Biochemist: The target is a phage portal protein from Bacillaceae, possibly just one domain of it. Where does the minibinder sit?

Structural biologist: Along an exposed target strand and against nearby helices. Every structure and outcome here is computed, not measured.

Biochemist: The target sequence is MKNFGDLVQAGKNYIEDIEIDFNKEKYSIPVRPLSKDENARIQKLQSKGQKTRGVLNQENPEKSSMEIEIDNAASAQYNAEAEILAVSLCIADGEKHTIEEVKNLPSGVVSQIAKAIYRISGIAVKKEDKEALKEELNSFRND

The starting binder is VKFEKKNVKVEITDDYIRITITGSKDFKTQFRWALLIVLEFFDDDNDFIFQFIKKILKILKKIFN

How do they meet?

Structural biologist: The binder's third strand pairs with target Met66, Ile68 and Ile70. Its two helices cover those side chains and reach target Leu56, Leu133, Leu137 and Phe140. Each variant is made from, and compared with, the best design so far, the baseline.

Biochemist: What does p.Asp15Glu/p.Tyr16Phe/p.Leu36Glu do to the binder?

Structural biologist: Asp15 pairs backbones with target Asn72, Tyr16 grazes the target strand, and Leu36 rests on target Leu137. The variant is predicted to be advantageous and becomes the baseline. Glu15 and Glu36 keep those contacts, and Phe16 stays peripheral. Elsewhere, binder Asp26 and Asp44 gain hydrogen bonds to target Asn142 and Lys130, which may contribute.

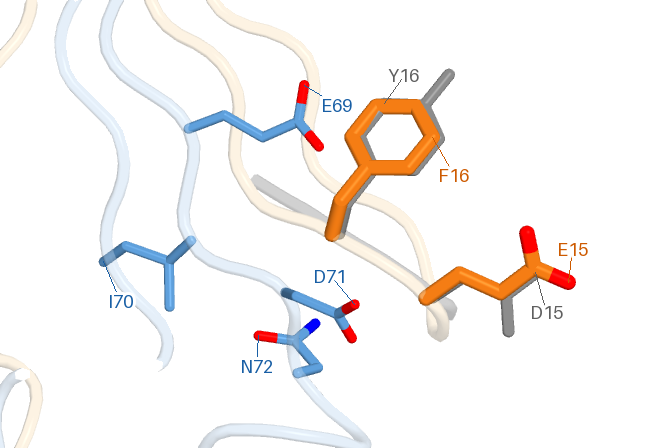
The changes p.Asp15Glu/p.Tyr16Phe beside target Glu69 to Asn72, with old side chains gray, new ones orange and target residues blue. Each close-up shows one of several predicted models, with close polar atoms joined by dashes; the text goes by what most predictions agree on, which may be fewer bonds.

Biochemist: And p.Ile21Val/p.Lys54Arg?

Structural biologist: Ile21 pairs backbones with target Met66, and Lys54 leans on target Leu133. These changes are predicted to be advantageous, so both carry forward. Val21 and Arg54 keep the same partners, and binder Phe64 gains target Asn57. Valine suits strands, but the contacts hardly explain the gain.

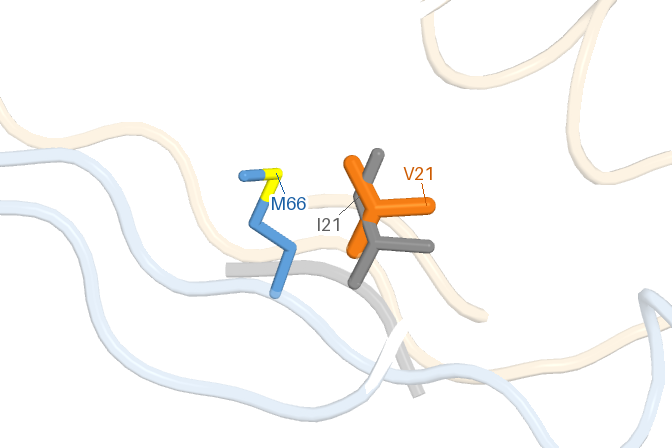
The change p.Ile21Val beside target Met66.

Biochemist: What about p.Arg18Ile/p.Phe31Tyr/p.Phe64Leu?

Structural biologist: Arg18 forms salt bridges with target Glu67 and Glu69. Phe31 covers target Met66 and Ile68, and Phe64 lies against target Leu56, Asn57, Gln58 and Pro61. The prediction is severely damaging, with no reliable placement of the binder. Lost charge pairing, a hydroxyl on a greasy surface and a smaller residue at 64 are all possible causes.

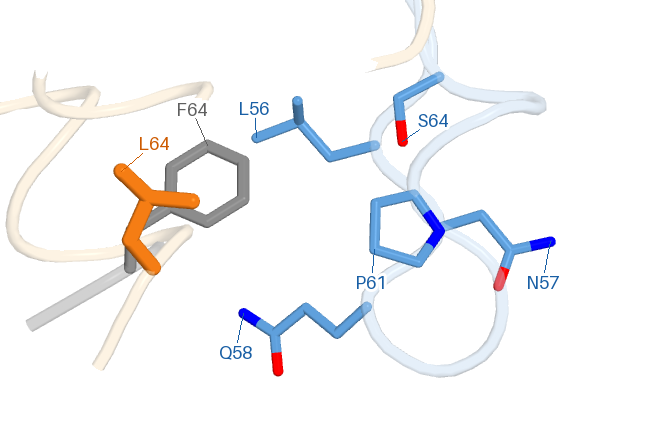
The change p.Phe64Leu with target Leu56, Asn57, Gln58, Pro61 and Ser64.

Biochemist: How does p.Phe52Tyr/p.Leu60Arg fare?

Structural biologist: Phe52 sits on target Gln50, Ile68 and Ile70, and Leu60 on target Phe140. This pair is predicted to be very damaging. Tyr52 loses Ile68, and Arg60 finds no lasting partner. Both add polarity to hydrophobic contacts, probably a poor trade despite new salt bridges elsewhere.

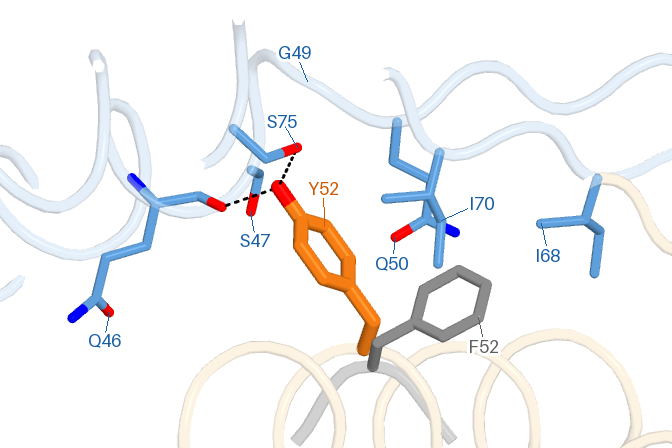
The change p.Phe52Tyr near target Gln50, Ile68 and Ile70.

Biochemist: Suppose we take p.Asp26Glu/p.Leu60Phe.

Structural biologist: Asp26 hydrogen-bonds to target Asn142, while Leu60 again meets target Phe140. Predictions make this strongly damaging. Neither replacement holds a contact, and binder Lys25 and Lys28 lose their bonds to Asn142. Phenylalanine is hydrophobic, so size or shape may matter at 60, though Glu26 could be responsible.

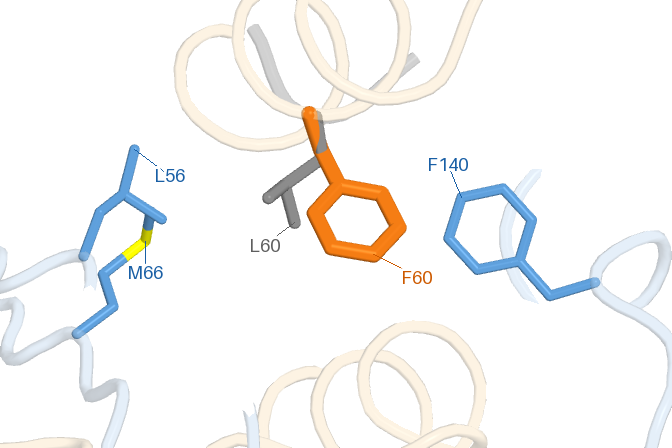
The change p.Leu60Phe with target Leu56, Met66 and Phe140.

Biochemist: What happens with p.Ile19Tyr/p.Leu39Tyr/p.Phe52Gln/p.Ile63His?

Structural biologist: On the target, Ile19 pairs backbones with Ile68, Leu39 touches Leu133 and Lys134, Phe52 covers Gln50, Ile68 and Ile70, and Ile63 meets Leu56 and Gln58. The set is predicted to be severely damaging, and no dependable complex emerges. Bulkier or more polar replacements could upset either the interface or the binder's own fold.

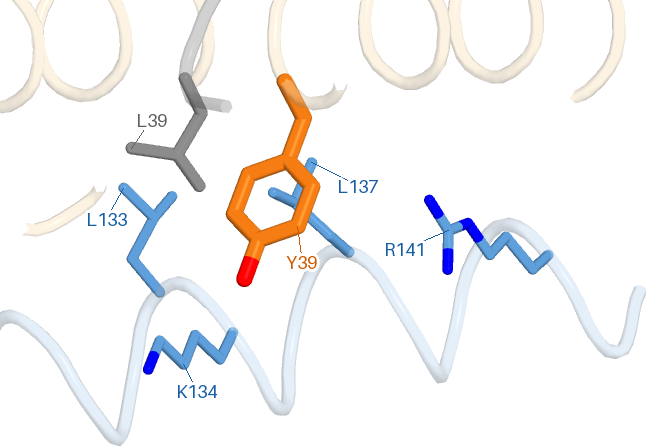
The change p.Leu39Tyr near target Leu133, Lys134, Leu137 and Arg141.

Biochemist: And p.Asp26Ser/p.Leu35Arg?

Structural biologist: Asp26 bonds to target Asn142, and Leu35 nestles against target Leu137. The predicted effect is very damaging, leaving the binder's position uncertain. I suspect the cost of burying arginine's charge beside a leucine, but Ser26 cannot be excluded.

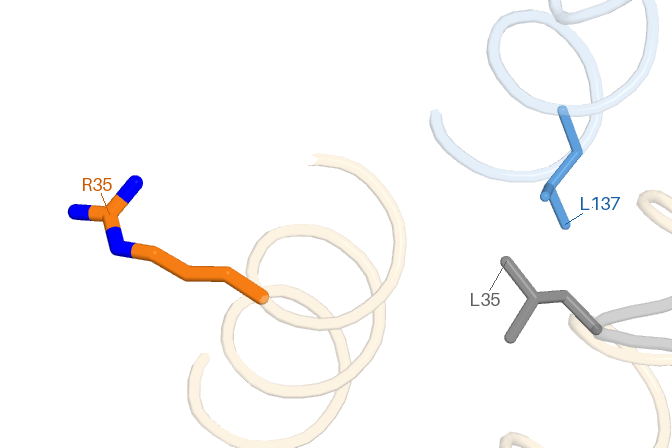
The change p.Leu35Arg beside target Leu137, with the variant overlaid on the earlier design's pose.

Biochemist: What of p.Asp47Met/p.Phe50Trp/p.Phe64Asp?

Structural biologist: Asp47 touches target Val125 and pairs charges with target Lys130. Phe50 spans both, plus target Asp129 and Leu133, while Phe64 covers the target's Leu56 loop. Together the changes are predicted to be highly damaging. Met47 reaches target Tyr118 but loses the salt bridge, Trp50 shifts toward target Lys134, and Asp64 lets go. A small, charged side chain probably cannot replace that ring's packing.

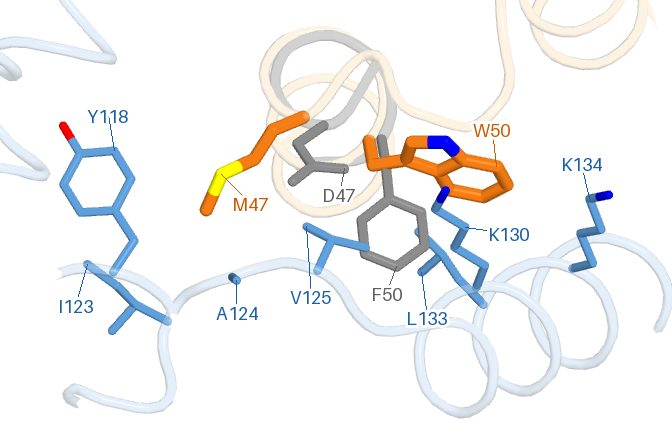
The changes p.Asp47Met/p.Phe50Trp near target Tyr118, Val125, Lys130, Leu133 and Lys134.

Biochemist: How about p.Thr20Lys/p.Phe42Ile/p.Phe48Tyr/p.Gln51Arg?

Structural biologist: Thr20 brushes target Met66 and Glu67, and Phe42 has no stable partner. Phe48 lies on target Ile70, Ser75 and Asn79, and Gln51 touches target Val125 and bonds to target Ile123's backbone. This combination is predicted to be advantageous and is the new baseline. Lys20 takes over the Glu67 salt bridge from binder Arg18, Ile42 meets target Lys130, and Arg51 reaches target Gln46. Tyr48 keeps its ring on Ile70 while hydrogen-bonding to target Asn72. Matching polar groups to polar neighbours plausibly helps, though no single change can be credited.

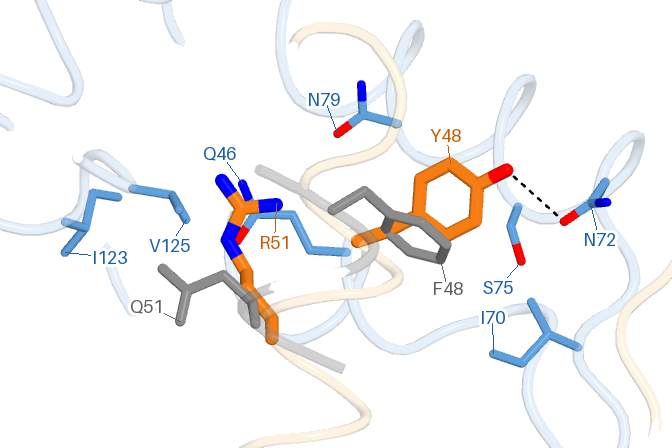
The changes p.Phe48Tyr/p.Gln51Arg with target Gln46, Ile70, Asn72, Ser75 and Val125.

Biochemist: What follows from p.Asp14Glu/p.Thr22Ala/p.Phe27Gln/p.Phe50Tyr?

Structural biologist: Asp14's backbone bonds to target Asn72, and Thr22 skims target Ser64 and Ser65. Phe27 rests on target Leu56 and Ser64, and Phe50 spans target Val125, Asp129, Lys130 and Leu133. A damaging result is predicted. Glu14, Ala22 and Tyr50 retain their partners, but Gln27 loses Leu56, making it the likeliest cause.

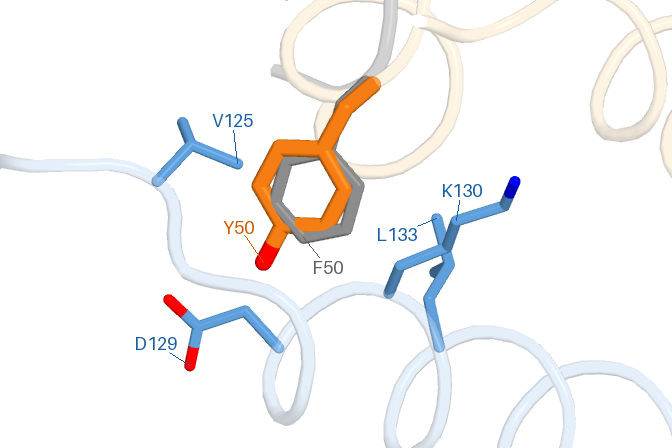
The change p.Phe50Tyr with target Val125, Asp129, Lys130 and Leu133.

Biochemist: And p.Phe27Asn/p.Lys61Ala?

Structural biologist: Besides Phe27's contacts with target Leu56 and Ser64, Lys61 lies against target Phe140 and forms a salt bridge with target Glu136. This variant is predicted to be severely damaging. Both replacements lose touch with the target, presumably because they are too short, and Ala61 has no charge to offer.

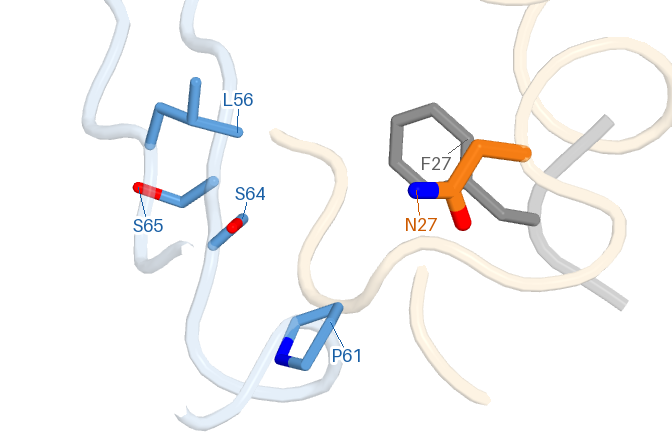
The change p.Phe27Asn near target Leu56, Pro61, Ser64 and Ser65.

Biochemist: Consider p.Val1Met/p.Arg18Lys/p.Phe31Met/p.Phe50Val.

Structural biologist: Val1 makes no lasting contact, Arg18 pairs charges with target Glu69, Phe31 covers target Met66 and Ile68, and Phe50 stretches from target Val125 to Leu133. The changes are predicted to be tolerated, leaving things about even, and the baseline stays. Met1 remains free, Lys18 touches Glu69 without the salt bridge, Met31 keeps only Met66 and Val50 only Val125. Smaller hydrophobic residues may suffice at 31 and 50.

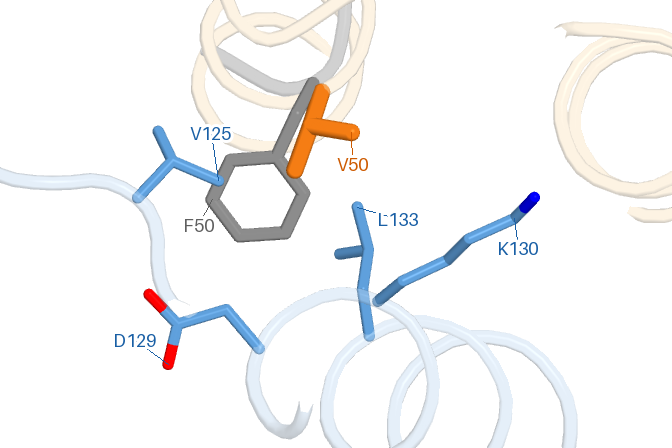
The change p.Phe50Val with target Val125, Asp129, Lys130 and Leu133.

Biochemist: What does p.Lys25Met/p.Asp26Lys/p.Asp47Glu/p.Phe64His do?

Structural biologist: Lys25 and Asp26 bond to target Asn142, Asp47 meets target Val125 and Lys130, and Phe64 covers the target's Leu56 loop. It comes out as damaging in the predictions. Met25 only grazes target Glu62, Lys26 and His64 disengage, and Glu47 switches its salt bridge to target Lys115. Histidine may be too polar to stand in for Phe64, though the lost hydrogen bonds could also count.

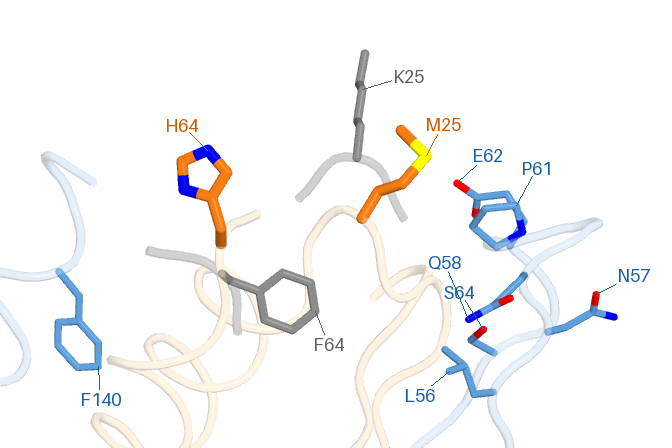
The changes p.Lys25Met/p.Phe64His near target Leu56, Gln58, Pro61 and Glu62.

Biochemist: And p.Ile17Val/p.Glu36Asp/p.Arg51Ala?

Structural biologist: Ile17 meets target Ile70 through backbone and side chain, Glu36 touches target Leu137, and Arg51 lies along target Gln46 and Val125. Shortening all three is predicted to be damaging. Val17 and Asp36 keep their partners, whereas Ala51 scarcely reaches Val125. Lost reach at 51 is the most visible explanation.

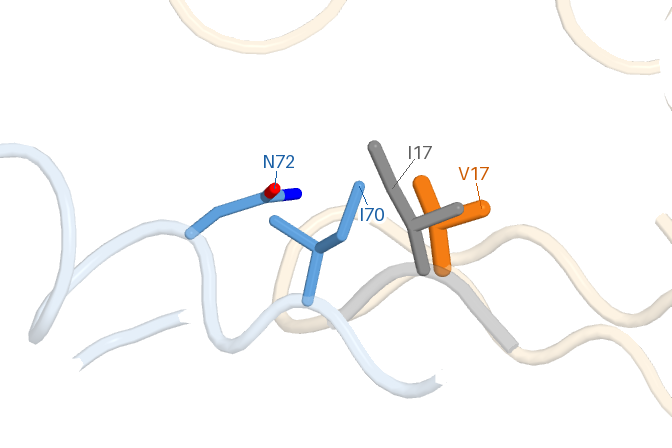
The change p.Ile17Val beside target Ile70 and Asn72.

Biochemist: How does p.Glu36Arg/p.Arg51Lys/p.Phe52His/p.Phe64Tyr compare?

Structural biologist: On the target, Glu36 touches Leu137, Arg51 meets Gln46 and Val125, Phe52 covers Gln50, Thr52, Ile68 and Ile70, and Phe64 spans the Leu56 loop. The predicted outcome is damaging. Arg36 and Lys51 keep their partners, and Lys51, His52 and Tyr64 all gain hydrogen bonds. Yet His52 loses target Ile68 and Tyr64 loses target Pro61, so the new bonds apparently do not repay the lost packing.

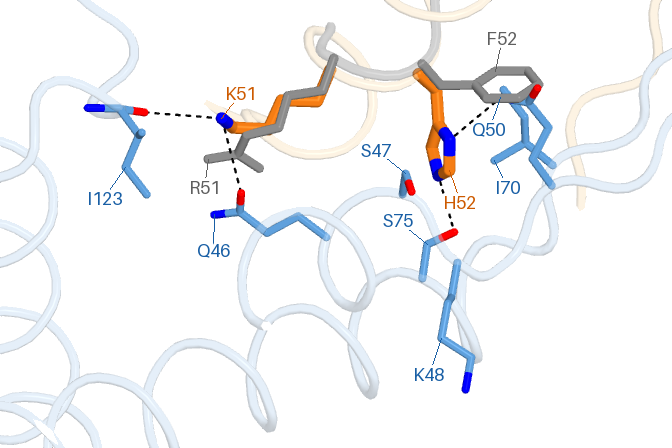
The changes p.Arg51Lys/p.Phe52His with target Gln46, Gln50, Ile70, Ser75 and Ile123.

Biochemist: What about p.Asp14Glu/p.Glu15Lys?

Structural biologist: Both residues bond to target Asn72 through their backbones. The pair is predicted to be tolerated, with essentially no difference, so the baseline stands. Both bonds persist, probably because they need no particular side chain, even when the charge reverses.

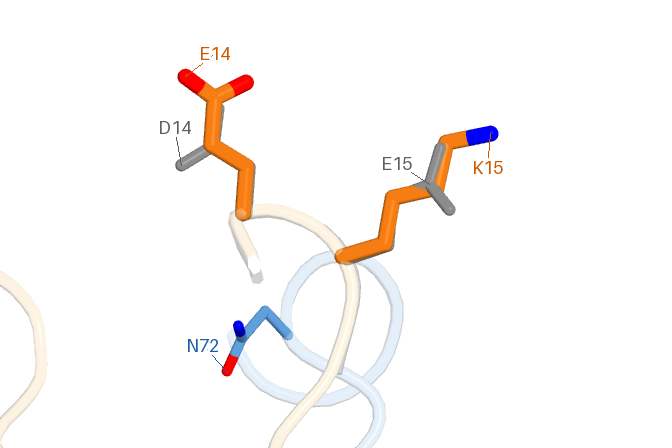
The changes p.Asp14Glu/p.Glu15Lys beside target Asn72.

Biochemist: And p.Gly23Asn/p.Arg32Leu/p.Asn46Met/p.Ile49Ala?

Structural biologist: Gly23 pairs backbones with target Ser64. Arg32 touches target Leu137, Asn138 and Phe140, bonds to Phe140's backbone, and sits close to target Arg141. Asn46 and Ile49 have no regular partners. This set is predicted to be advantageous and carries forward. Asn23 keeps the pairing and adds a bond to target Lys63's backbone, Leu32 settles on Phe140 and Arg141, and Met46 and Ala49 make only glancing contacts. Relief of the repulsion between arginines may help, as may Asn23. Binder Lys25 and Asp26 lose their bonds to target Asn142, so those seem dispensable.

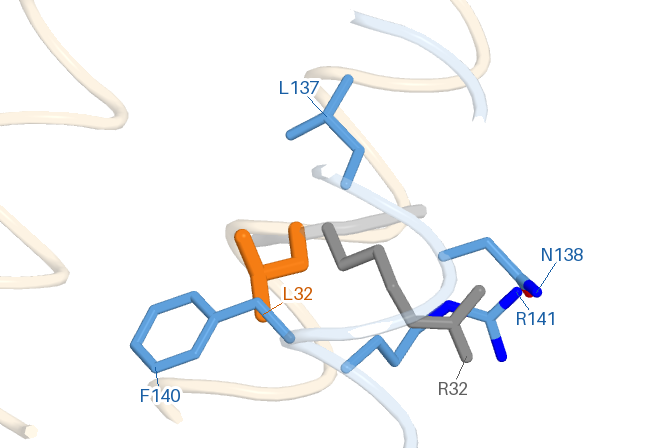
The change p.Arg32Leu with target Leu137, Asn138, Phe140 and Arg141.

Biochemist: Which design is best overall?

Structural biologist: That last variant, which has a confidently modelled interface and is predicted to be far better than the start. Its sequence is VKFEKKNVKVEITDEFIRIKVTNSKDFKTQFLWALEIVLEFIDDDMDYAFRFIRKILKILKKIFN

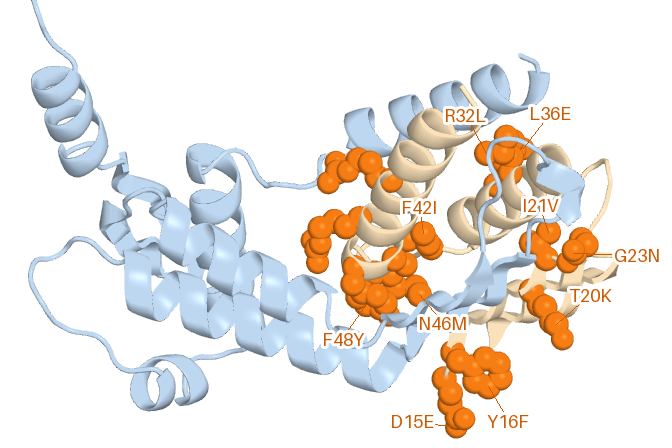
The final complex, with the target pale blue, the binder pale orange and side chains that differ from the start as orange spheres.

Biochemist: So what does this target want from a binder?

Structural biologist: The predictions favor a strand whose backbone pairs along target Ser64 to Asn72, with binder Arg18 and Lys20 facing target Glu69 and Glu67. Beside it they favor hydrophobic cover: binder Phe27, Leu60, Ile63 and Phe64 on target Leu56, Phe52 on target Ile68 and Ile70, and leucines at 32, 35, 39 and 57 along the target helix from Leu133 to Phe140.

Around that core, they favor binder Tyr48 by target Asn72, a long side chain at 51, and complementary charges: binder Glu36, Asp47 and Lys61 against target Arg141, Lys130 and Glu136. Binder positions 14 and 15 look permissive, and 31 and 50 accept smaller hydrophobic residues.

Since the changes come in groups, each warning is an inference. Still, the predictions argue against polar replacements at binder positions 27, 35, 52 and 64, extra bulk at 60, and positive charge beside target Arg141.